Designing an antibody against the FDX-ACB domain of phenylalanine--tRNA ligase

The surface covered by this antibody Fv consisted mainly of beta strands, bordered by loops and a helix, and offered exposed backbone, hydrophobic patches and scattered charges. It belonged to the FDX-ACB domain of the phenylalanine--tRNA ligase beta subunit from Xanthomonas oryzae pv. oryzae.

Target: SRFPSVRRDLAFLVPDEVSWAAVSASVRTTVGPLLREVQLFDRYVGQGVAPGFKSLAMGLILQDNSRTLTDRDVDAVVTDVVAVIEREHRARIR

Starting antibody: VH: QVQLVQSGAEVKKPGSSVKVSCKASGYTFNNDLIHWVRQAPGQGLEWIGVIILEFGRTAYNQKFKGRATITADKSTSTAYMELSSLRSEDTAVYYCAREPITGGIINHNLDVWGQGTLVTVSS VL: QIQLTQSPSSLSASVGDRVTITCSASSSIYEIYWYQQKPGKAPKAWIYKTSKLASGVPSRFSGSGSGTDYTLTISSLQPEDFATYYCQQSSGYSSTFGGGTKVEIK

Folding the sequences together gives this model.
């Protein structure tokens, strides 16, 4: 696409047993063709994280082939992503 | 008002260490990131590293890895940066700066800066 | 590691001039952040997410760009705009600054 991509980075907690593969699959299904890529850039377990949980930080790379995405477009996608990871993976947004 | 208040100026001898504090106030929680940035006299901004206040998780500019240690005390909302094995080229103003997290979104904007701490390293 | 190159490193211009400062990234990035620093003071957030003005920033300032090439423009330079301007980008938790552009008023 000749239109710019947009990145949004999210940090959240999930139970230890939730795999990155499961989270990324849910995100891809939810966002669909606007999602160019979803990348895990941090995974942390340790001091400050509730027992049984881990912290994940992911980047969502969004792009439309036909136009430049607006902040409103991107915010709607992020809202949907938050909802799906909360519902399907028991994510806690921080 | 969101504020970052840093400890006072320090004069150090080569080979010693310095620890600069950065106390955050005026907001309800400390799940933000605190960055450390220095500026030598007449020079530009140089990123040192960052801490996630909530966990104590850090990342460093490779140039400072092994000499810089960034820590935080969650109970006082205070971040610290310690630089060891000081040399004259470490003379600089050291700043802390906040990167907010809002509803899980990492904003990347350094929206609030501390006043700076001059560290002078001389014989 | 992404490097940011600012151009020019310094400039001198008259009140009322249109001033453009560039920030070039060594590889494609998604957005840029700009900071204004006056002598003896801490930097201030000035433009975020490439084009959005921080609170209190006059409308004569604008930002634009994509990919590797980003600009900060002052449409009509004022005496209070004397400062050094830094661009910044982030990758994960890491951050990189450009070398700065010093703007002097003739």
């Amino acid at each position: 696409s000749r239109f710019p991509s947009v990145r949004r980075d999210l940090a959240f907690l999930v139970p230890d047993e939730v795999s990155w593969a499961a989270v990324s699959a849910s995100v891809r299904t939810t966002v669909g063709p606007l999602l160019r890529e979803v990348q895990l850039f941090d995974r942390y377990v340790g001091q400050g994280v509730a027992p049984g949980f881990k912290s994940l930080a992911m980047g969502l790379i969004l792009q439309d082939n036909s136009r430049t995405l607006t902040d409103r477009d991107v915010d709607a996608v992020v809202t949907d992503v938050v909802a799906v990871i909360e519902r399907e993976h028991r994510a806690r947004i921080r | 008002q969101v504020q970052l208040v840093q400890s006072g100026a320090e004069v150090k001898k080569p080979g010693s260490s310095v620890k600069v504090s950065c106390k955050a106030s005026g907001y309800t929680f400390n799940n933000d990131l605190i960055h450390w940035v220095r500026q030598a006299p007449g020079q530009g901004l140089e990123w040192i590293g960052v801490i996630i206040l909530e966990f104590g998780r850090t990342a460093y500019n490779q140039k400072f890895k092994g000499r810089a240690t960034i820590t935080a005390d969650k109970s006082t909302s205070t971040a610290y940066m310690e630089l060891s094995s000081l040399r004259s080229e470490d003379t600089a103003v050291y700043y802390c700066a906040r990167e907010p997290i809002t509803g899980g979104i990492i904003n990347h904007n350094l929206d609030v800066w501390g006043q700076g701490t001059l560290v002078t390293v001389s014989s | 590691q992404i490097q940011l190159t600012q151009s020019p490193s310094s400039l001198s211009a008259s009140v009322g001039d249109r001033v453009t400062i560039t920030c070039s990234a060594s590889s494609s990035i998604y957005e840029i952040y700009w900071y204004q620093q006056k002598p003896g003071k801490a930097p201030k957030a000035w433009i975020y997410k490439t084009s959005k003005l921080a609170s209190g920033v006059p409308s004569r300032f604008s930002g634009s760009g994509s990919g590797t090439d980003y600009t900060l423009t002052i449409s009509s330079l004022q005496p209070e705009d004397f400062a050094t301007y830094y661009c910044q980008q982030s990758s994960g938790y890491s951050s990189t600054f450009g070398g700065g552009t010093k703007v002097e008023i003739k």

All structures and binding effects were computed, not measured. Antibody residues carry H: or L: for the heavy or light chain, numbered sequentially along each; target residues have no prefix.

Initially, CDR-H3 made backbone hydrogen bonds with Asp9, Ala11 and Arg94. CDR-H2 reached Asp42, Tyr44 and Arg94, while the light chain met Arg7, Phe41 and Asp71, among others. Each mutant was made from, and compared with, the best design so far, called the baseline.

H:I106E + L:Y93R was predicted to be neutral and was not kept. H:Glu106 lost packing against Asp9 and Phe41 but preserved the main-chain bond to Asp9, which does not involve the side chain. L:Arg93 gave up Phe41 and formed a salt bridge with Asp42, a gain perhaps offset by its nearness to Arg94.

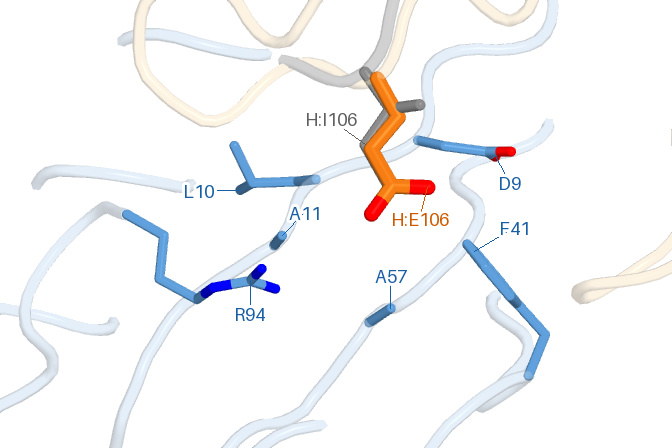
H:I106E near Asp9, Ala11 and Phe41, with the old side chain gray, the new one orange and target residues blue. Each close-up shows one of several predicted models, with close polar atoms joined by dashes; the text counts only contacts that most of the models share.

With H:I105V + H:H108R, predicted affinity increased. The smaller H:Val105 rested against Leu10 instead of Val78, and H:Arg108 replaced a hydrogen bond to Asp9 with packing and a salt bridge. Charge pairing was a plausible cause, though neither mutation was tested alone. This mutant became the baseline.

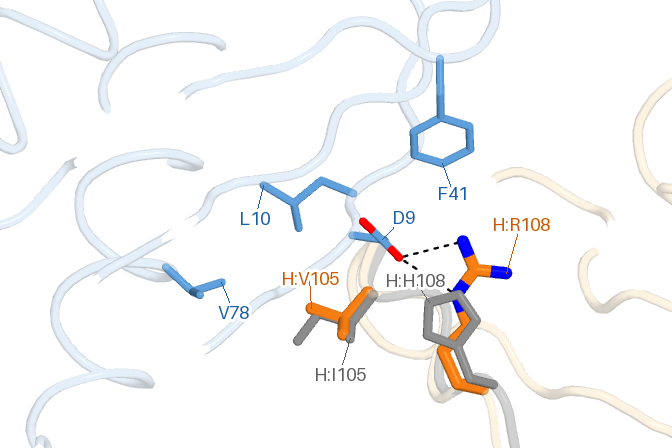
H:I105V + H:H108R with Asp9, Leu10, Phe41 and Val78.

H:R57K + H:E99S left predicted affinity about the same, and the baseline stood. Lysine reproduced arginine's salt bridge to Asp42 and contact with Tyr44, suggesting that either long cation suited this site. H:Ser99, like the glutamate before it, had no persistent target contact. Elsewhere, L:Tyr93 lost its Phe41 packing and Asp42 hydrogen bond.

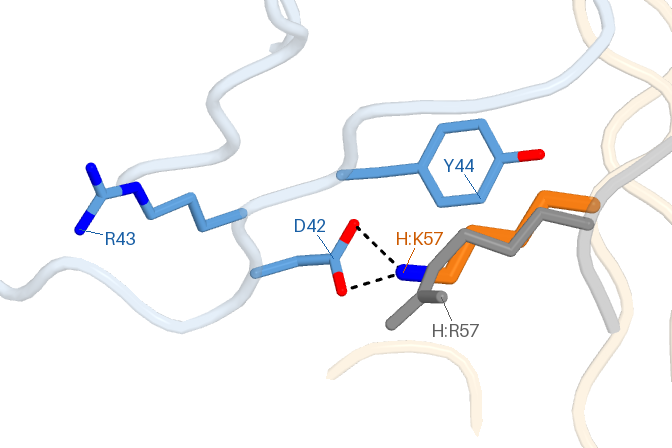
H:R57K beside Asp42, Arg43 and Tyr44.

For H:R57V + H:G104F + H:I106K + L:G92V, the predicted effect was strongly negative. The antibody could not be placed reliably, so its new contacts were unknown. Valine could not replace the charge facing Asp42, and phenylalanine may have crowded the backbone pairing between H:Gly104 and Ala11.

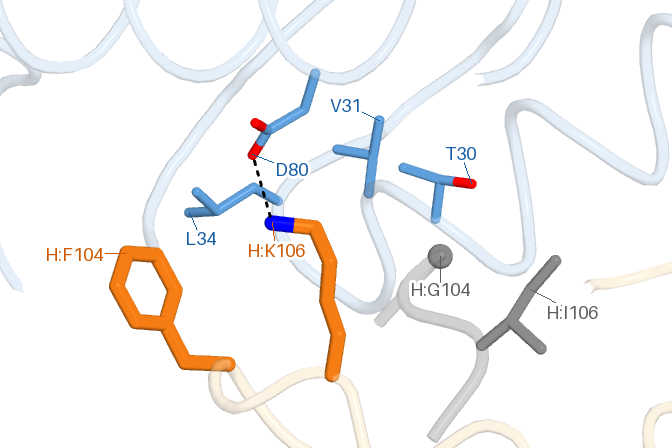
H:G104F + H:I106K with Thr30, Val31, Leu34 and Asp80, the old binder overlaid on the new pose.

H:F55M + H:G103H was predicted to be neutral and was set aside. Methionine, also hydrophobic, retained the phenylalanine's contacts with Tyr44, Gly48, Val49 and Ser55, though not Leu13. H:His103 added packing against Val82 and Ile93 and a backbone bond to Arg94, while H:Val105 left Leu10. Gains and losses may have cancelled.

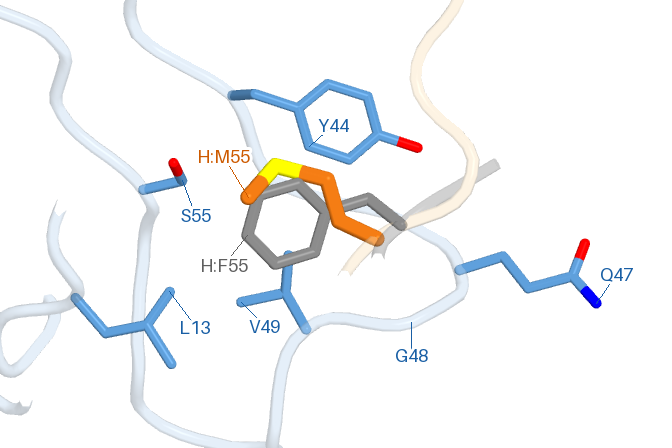
H:F55M among Leu13, Tyr44, Val49 and Ser55.

H:N31W + H:R57I + H:I106V + L:Y93V was predicted to be highly deleterious, and no dependable binding geometry emerged. In the baseline, H:Arg57 and L:Tyr93 both made polar bonds to Asp42. Their aliphatic replacements could not, a possible explanation that left the other mutations' roles unresolved.

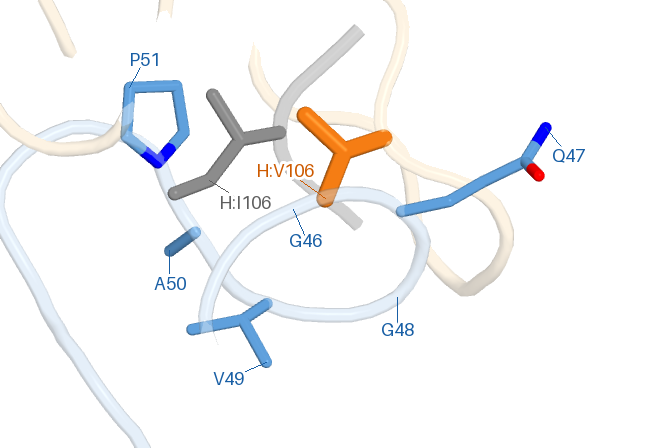
H:I106V with Gln47, Gly48 and Val49, the old binder overlaid on the new pose.

After H:E54Y + H:G104N + H:V105R + L:Y93H, predicted affinity decreased sharply. H:Tyr54 lay against Val49 and Arg94, and H:Asn104 kept the backbone bond to Ala11. However, H:Arg105 met Val78 instead of Leu10, and L:His93 held its Asp42 hydrogen bond without the tyrosine's packing. Placing arginine's charge against a hydrophobic surface may have been costly.

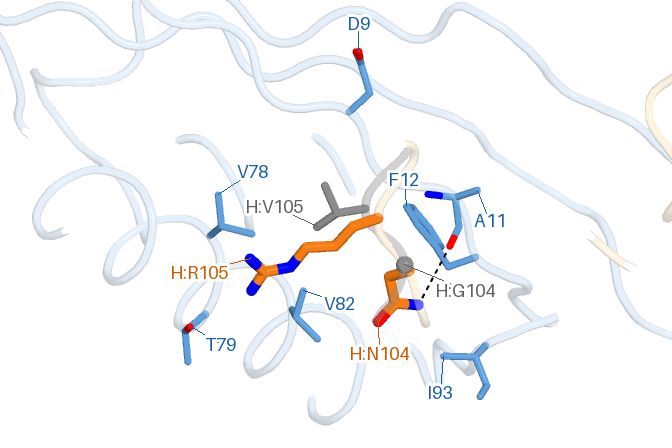
H:G104N + H:V105R near Ala11, Val78 and Val82.

The predicted effect of H:E54L + H:I101L + H:R108W + L:I32L was negative. Tryptophan only grazed Asp9, and the missing salt bridge was a likely cost. H:Leu54 leaned on Arg94, while neighbouring H:Phe55 shifted from Tyr44 and Val49 to Ala11 and Phe12. H:Leu101 and L:Leu32 made no lasting target contact.

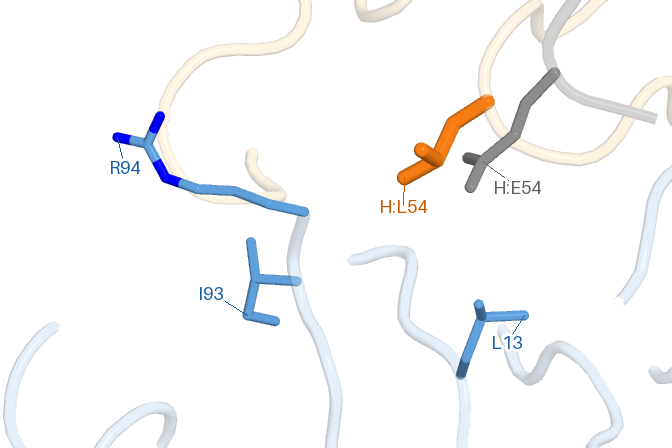
H:E54L with Leu13, Ile93 and Arg94.

H:F55N + L:Y30M was predicted to be deleterious. The smaller, polar H:Asn55 still touched Tyr44, Gly48 and Val49 but no longer reached Leu13 or Ser55, and L:Met30 exchanged Ile61 for Val6. The aromatic rings had probably covered these partly hydrophobic patches better.

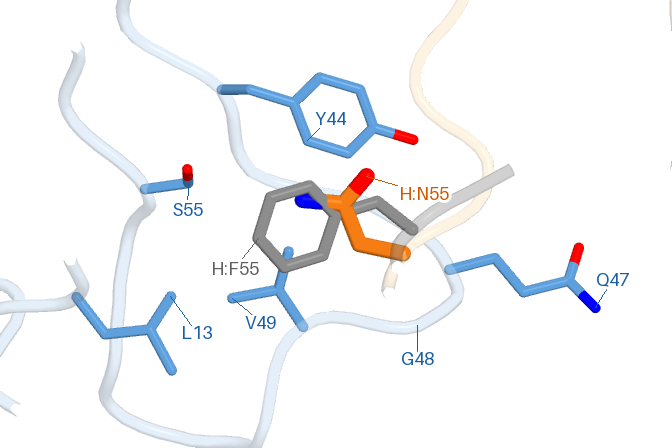
H:F55N among Leu13, Tyr44, Val49 and Ser55.

H:V105N + L:Y30R brought a large decrease in predicted affinity. The modelled complex was too uncertain for contacts to be read. Judging from the baseline, asparagine would have put a polar group against Leu10, and arginine a positive charge beside Arg7.

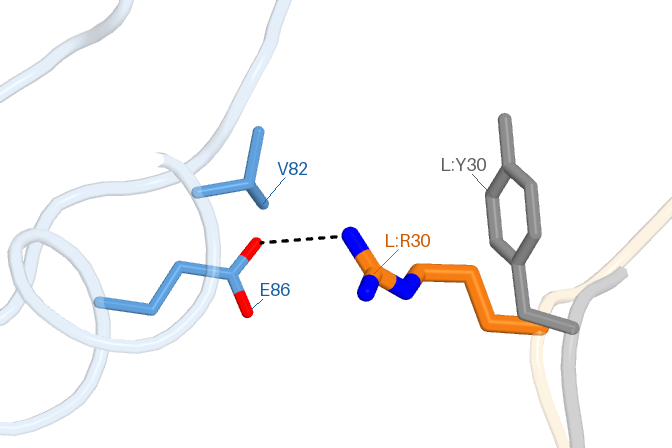
L:Y30R with Val82 and Glu86, the old binder overlaid on the new pose.

For H:I106W + L:K49E, the predicted effect was strongly negative. L:Glu49 turned a like-charge encounter with Arg8 into a salt bridge, but itself approached the acidic Asp71. H:Trp106 kept the backbone bond to Asp9 and reached Ala11, while H:Gly104 lost its bond to Ala11. The bulky indole may have disturbed the loop's fit along the strand.

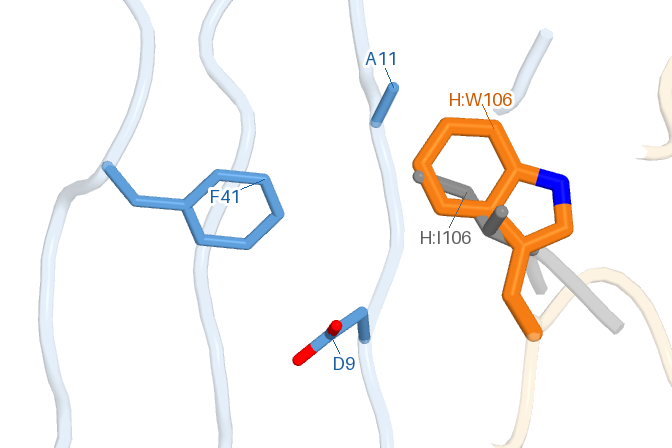
H:I106W beside Asp9, Ala11 and Phe41.

H:P100R + H:T102V was predicted to be beneficial and became the baseline. Neither position contacted the target consistently, before or after, although H:Phe55 gained packing against Arg94. The contacts did not readily explain the result; replacing proline may have altered the shape of CDR-H3.

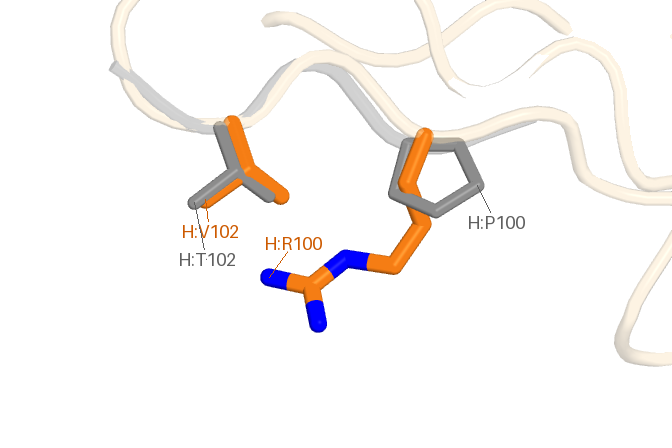
H:P100R + H:T102V, with no target residue near enough to draw.

With H:F55E + L:K52R, predicted affinity decreased slightly. H:Glu55 took over the Arg94 salt bridge that H:Glu54 made in this baseline and hydrogen-bonded to Gln47, but lost packing against Gly48, Val49 and Ser55. L:Arg52 preserved the pairing with Asp71. Nonpolar contact had apparently been traded for a salt bridge that merely moved.

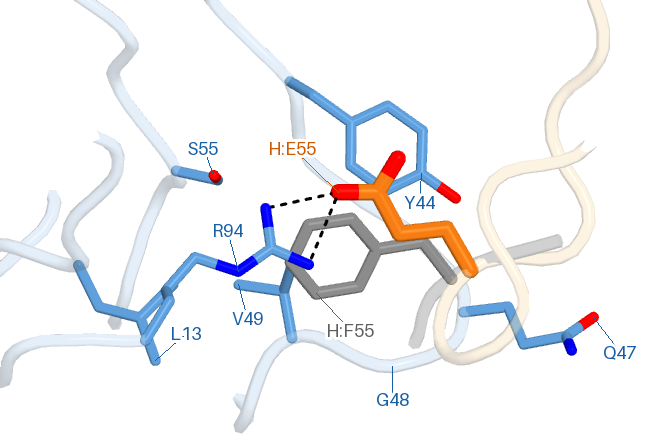
H:F55E with Tyr44, Gln47, Val49 and Arg94.

H:E54I + L:S95G had a negative predicted effect. Isoleucine gave up the Arg94 salt bridge and only brushed Gly48, while H:Gly104 lost its backbone bond to Arg94 and H:Val105 left Leu10. L:Gly95, like the serine, had no stable target contact. Releasing Arg94 without compensation was a plausible cause.

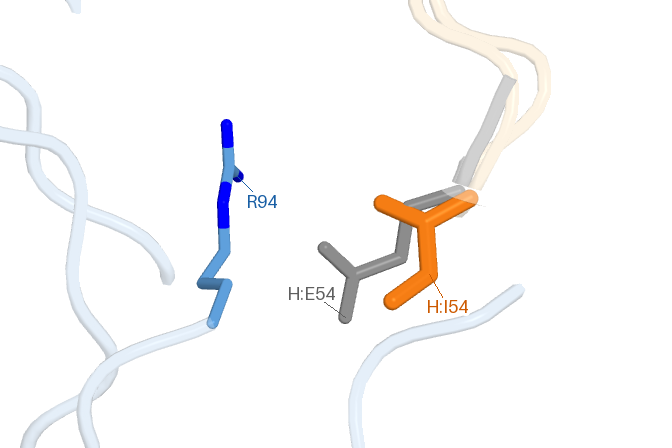
H:E54I beside Arg94.

The predicted effect of H:E54L + H:I101F + H:N109L + L:E31D was slightly positive. Leucine also surrendered the salt bridge but, unlike isoleucine, packed against Arg94. H:Phe101 gained contact with Ala11, whereas H:Leu109 and L:Asp31 had no regular target partner. H:Phe55 moved to Ala11 and Phe12, as in the earlier H:E54L mutant. Retaining H:Arg108 this time may partly explain the different outcome. All these mutations entered the baseline.

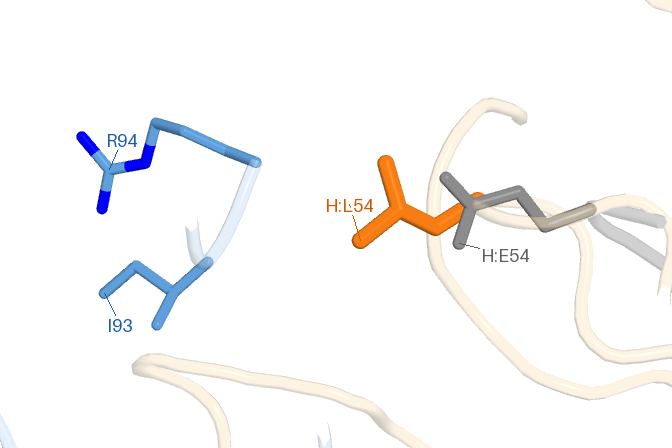
H:E54L with Ile93 and Arg94.

H:L54Q + H:F55I + H:R57I + H:G103I was predicted to be severely deleterious, with no trustworthy placement of the antibody. It removed both the ring lying against Ala11, Phe12 and Leu13 and the cation paired with Asp42, which together may have anchored CDR-H2.

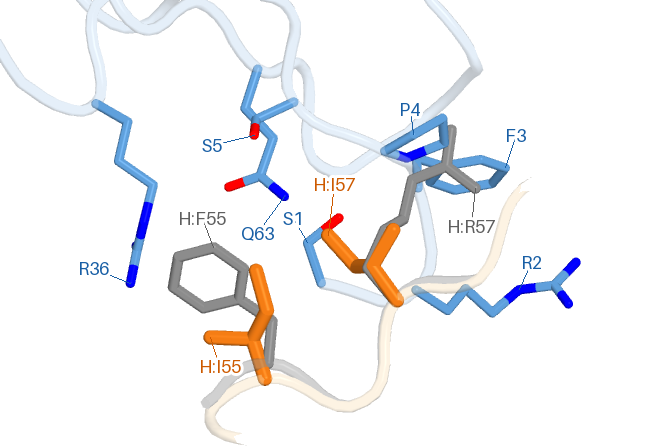
H:F55I + H:R57I with Arg2, Phe3, Arg36 and Gln63, the old binder overlaid on the new pose.

The best design overall carried H:E54L + H:P100R + H:I101F + H:T102V + H:I105V + H:H108R + H:N109L + L:E31D. Its predicted binding was far better than the starting antibody's, and its interface was modelled with confidence.

Final antibody: VH: QVQLVQSGAEVKKPGSSVKVSCKASGYTFNNDLIHWVRQAPGQGLEWIGVIILLFGRTAYNQKFKGRATITADKSTSTAYMELSSLRSEDTAVYYCARERFVGGVINRLLDVWGQGTLVTVSS VL: QIQLTQSPSSLSASVGDRVTITCSASSSIYDIYWYQQKPGKAPKAWIYKTSKLASGVPSRFSGSGSGTDYTLTISSLQPEDFATYYCQQSSGYSSTFGGGTKVEIK

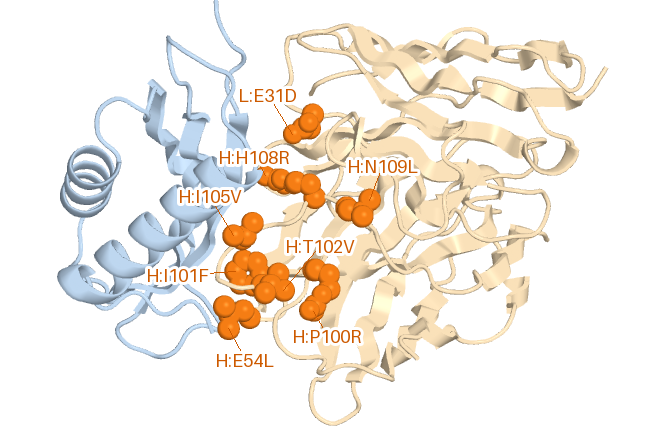
The whole final complex, with the target pale blue, the antibody pale orange and mutated side chains as orange spheres.

Taken together, the predictions favored a CDR-H3 lying along the target's strand, with H:Gly104 and H:Ile106 bonded through their backbones to Ala11 and Asp9. Around that pairing they favored a compact hydrophobe at H:105 for Leu10, arginine at H:108 for Asp9 and, more tentatively, a ring at H:101 for Ala11. H:Arg100 and H:Val102 helped as a pair, apparently indirectly.

In CDR-H2, they favored a large hydrophobe at H:55, a long cation at H:57 for Asp42, and glutamate or leucine at H:54 to engage Arg94. The light chain contributed tyrosines at L:30 and L:93 and a cation at L:52 facing Asp71.

Because mutations always came in groups, these preferences remained inferences. Within that limit, the predictions argued against aliphatic residues at H:57, polar ones at H:55 or H:105, tryptophan at H:106 or H:108, and replacing the glycine at H:104.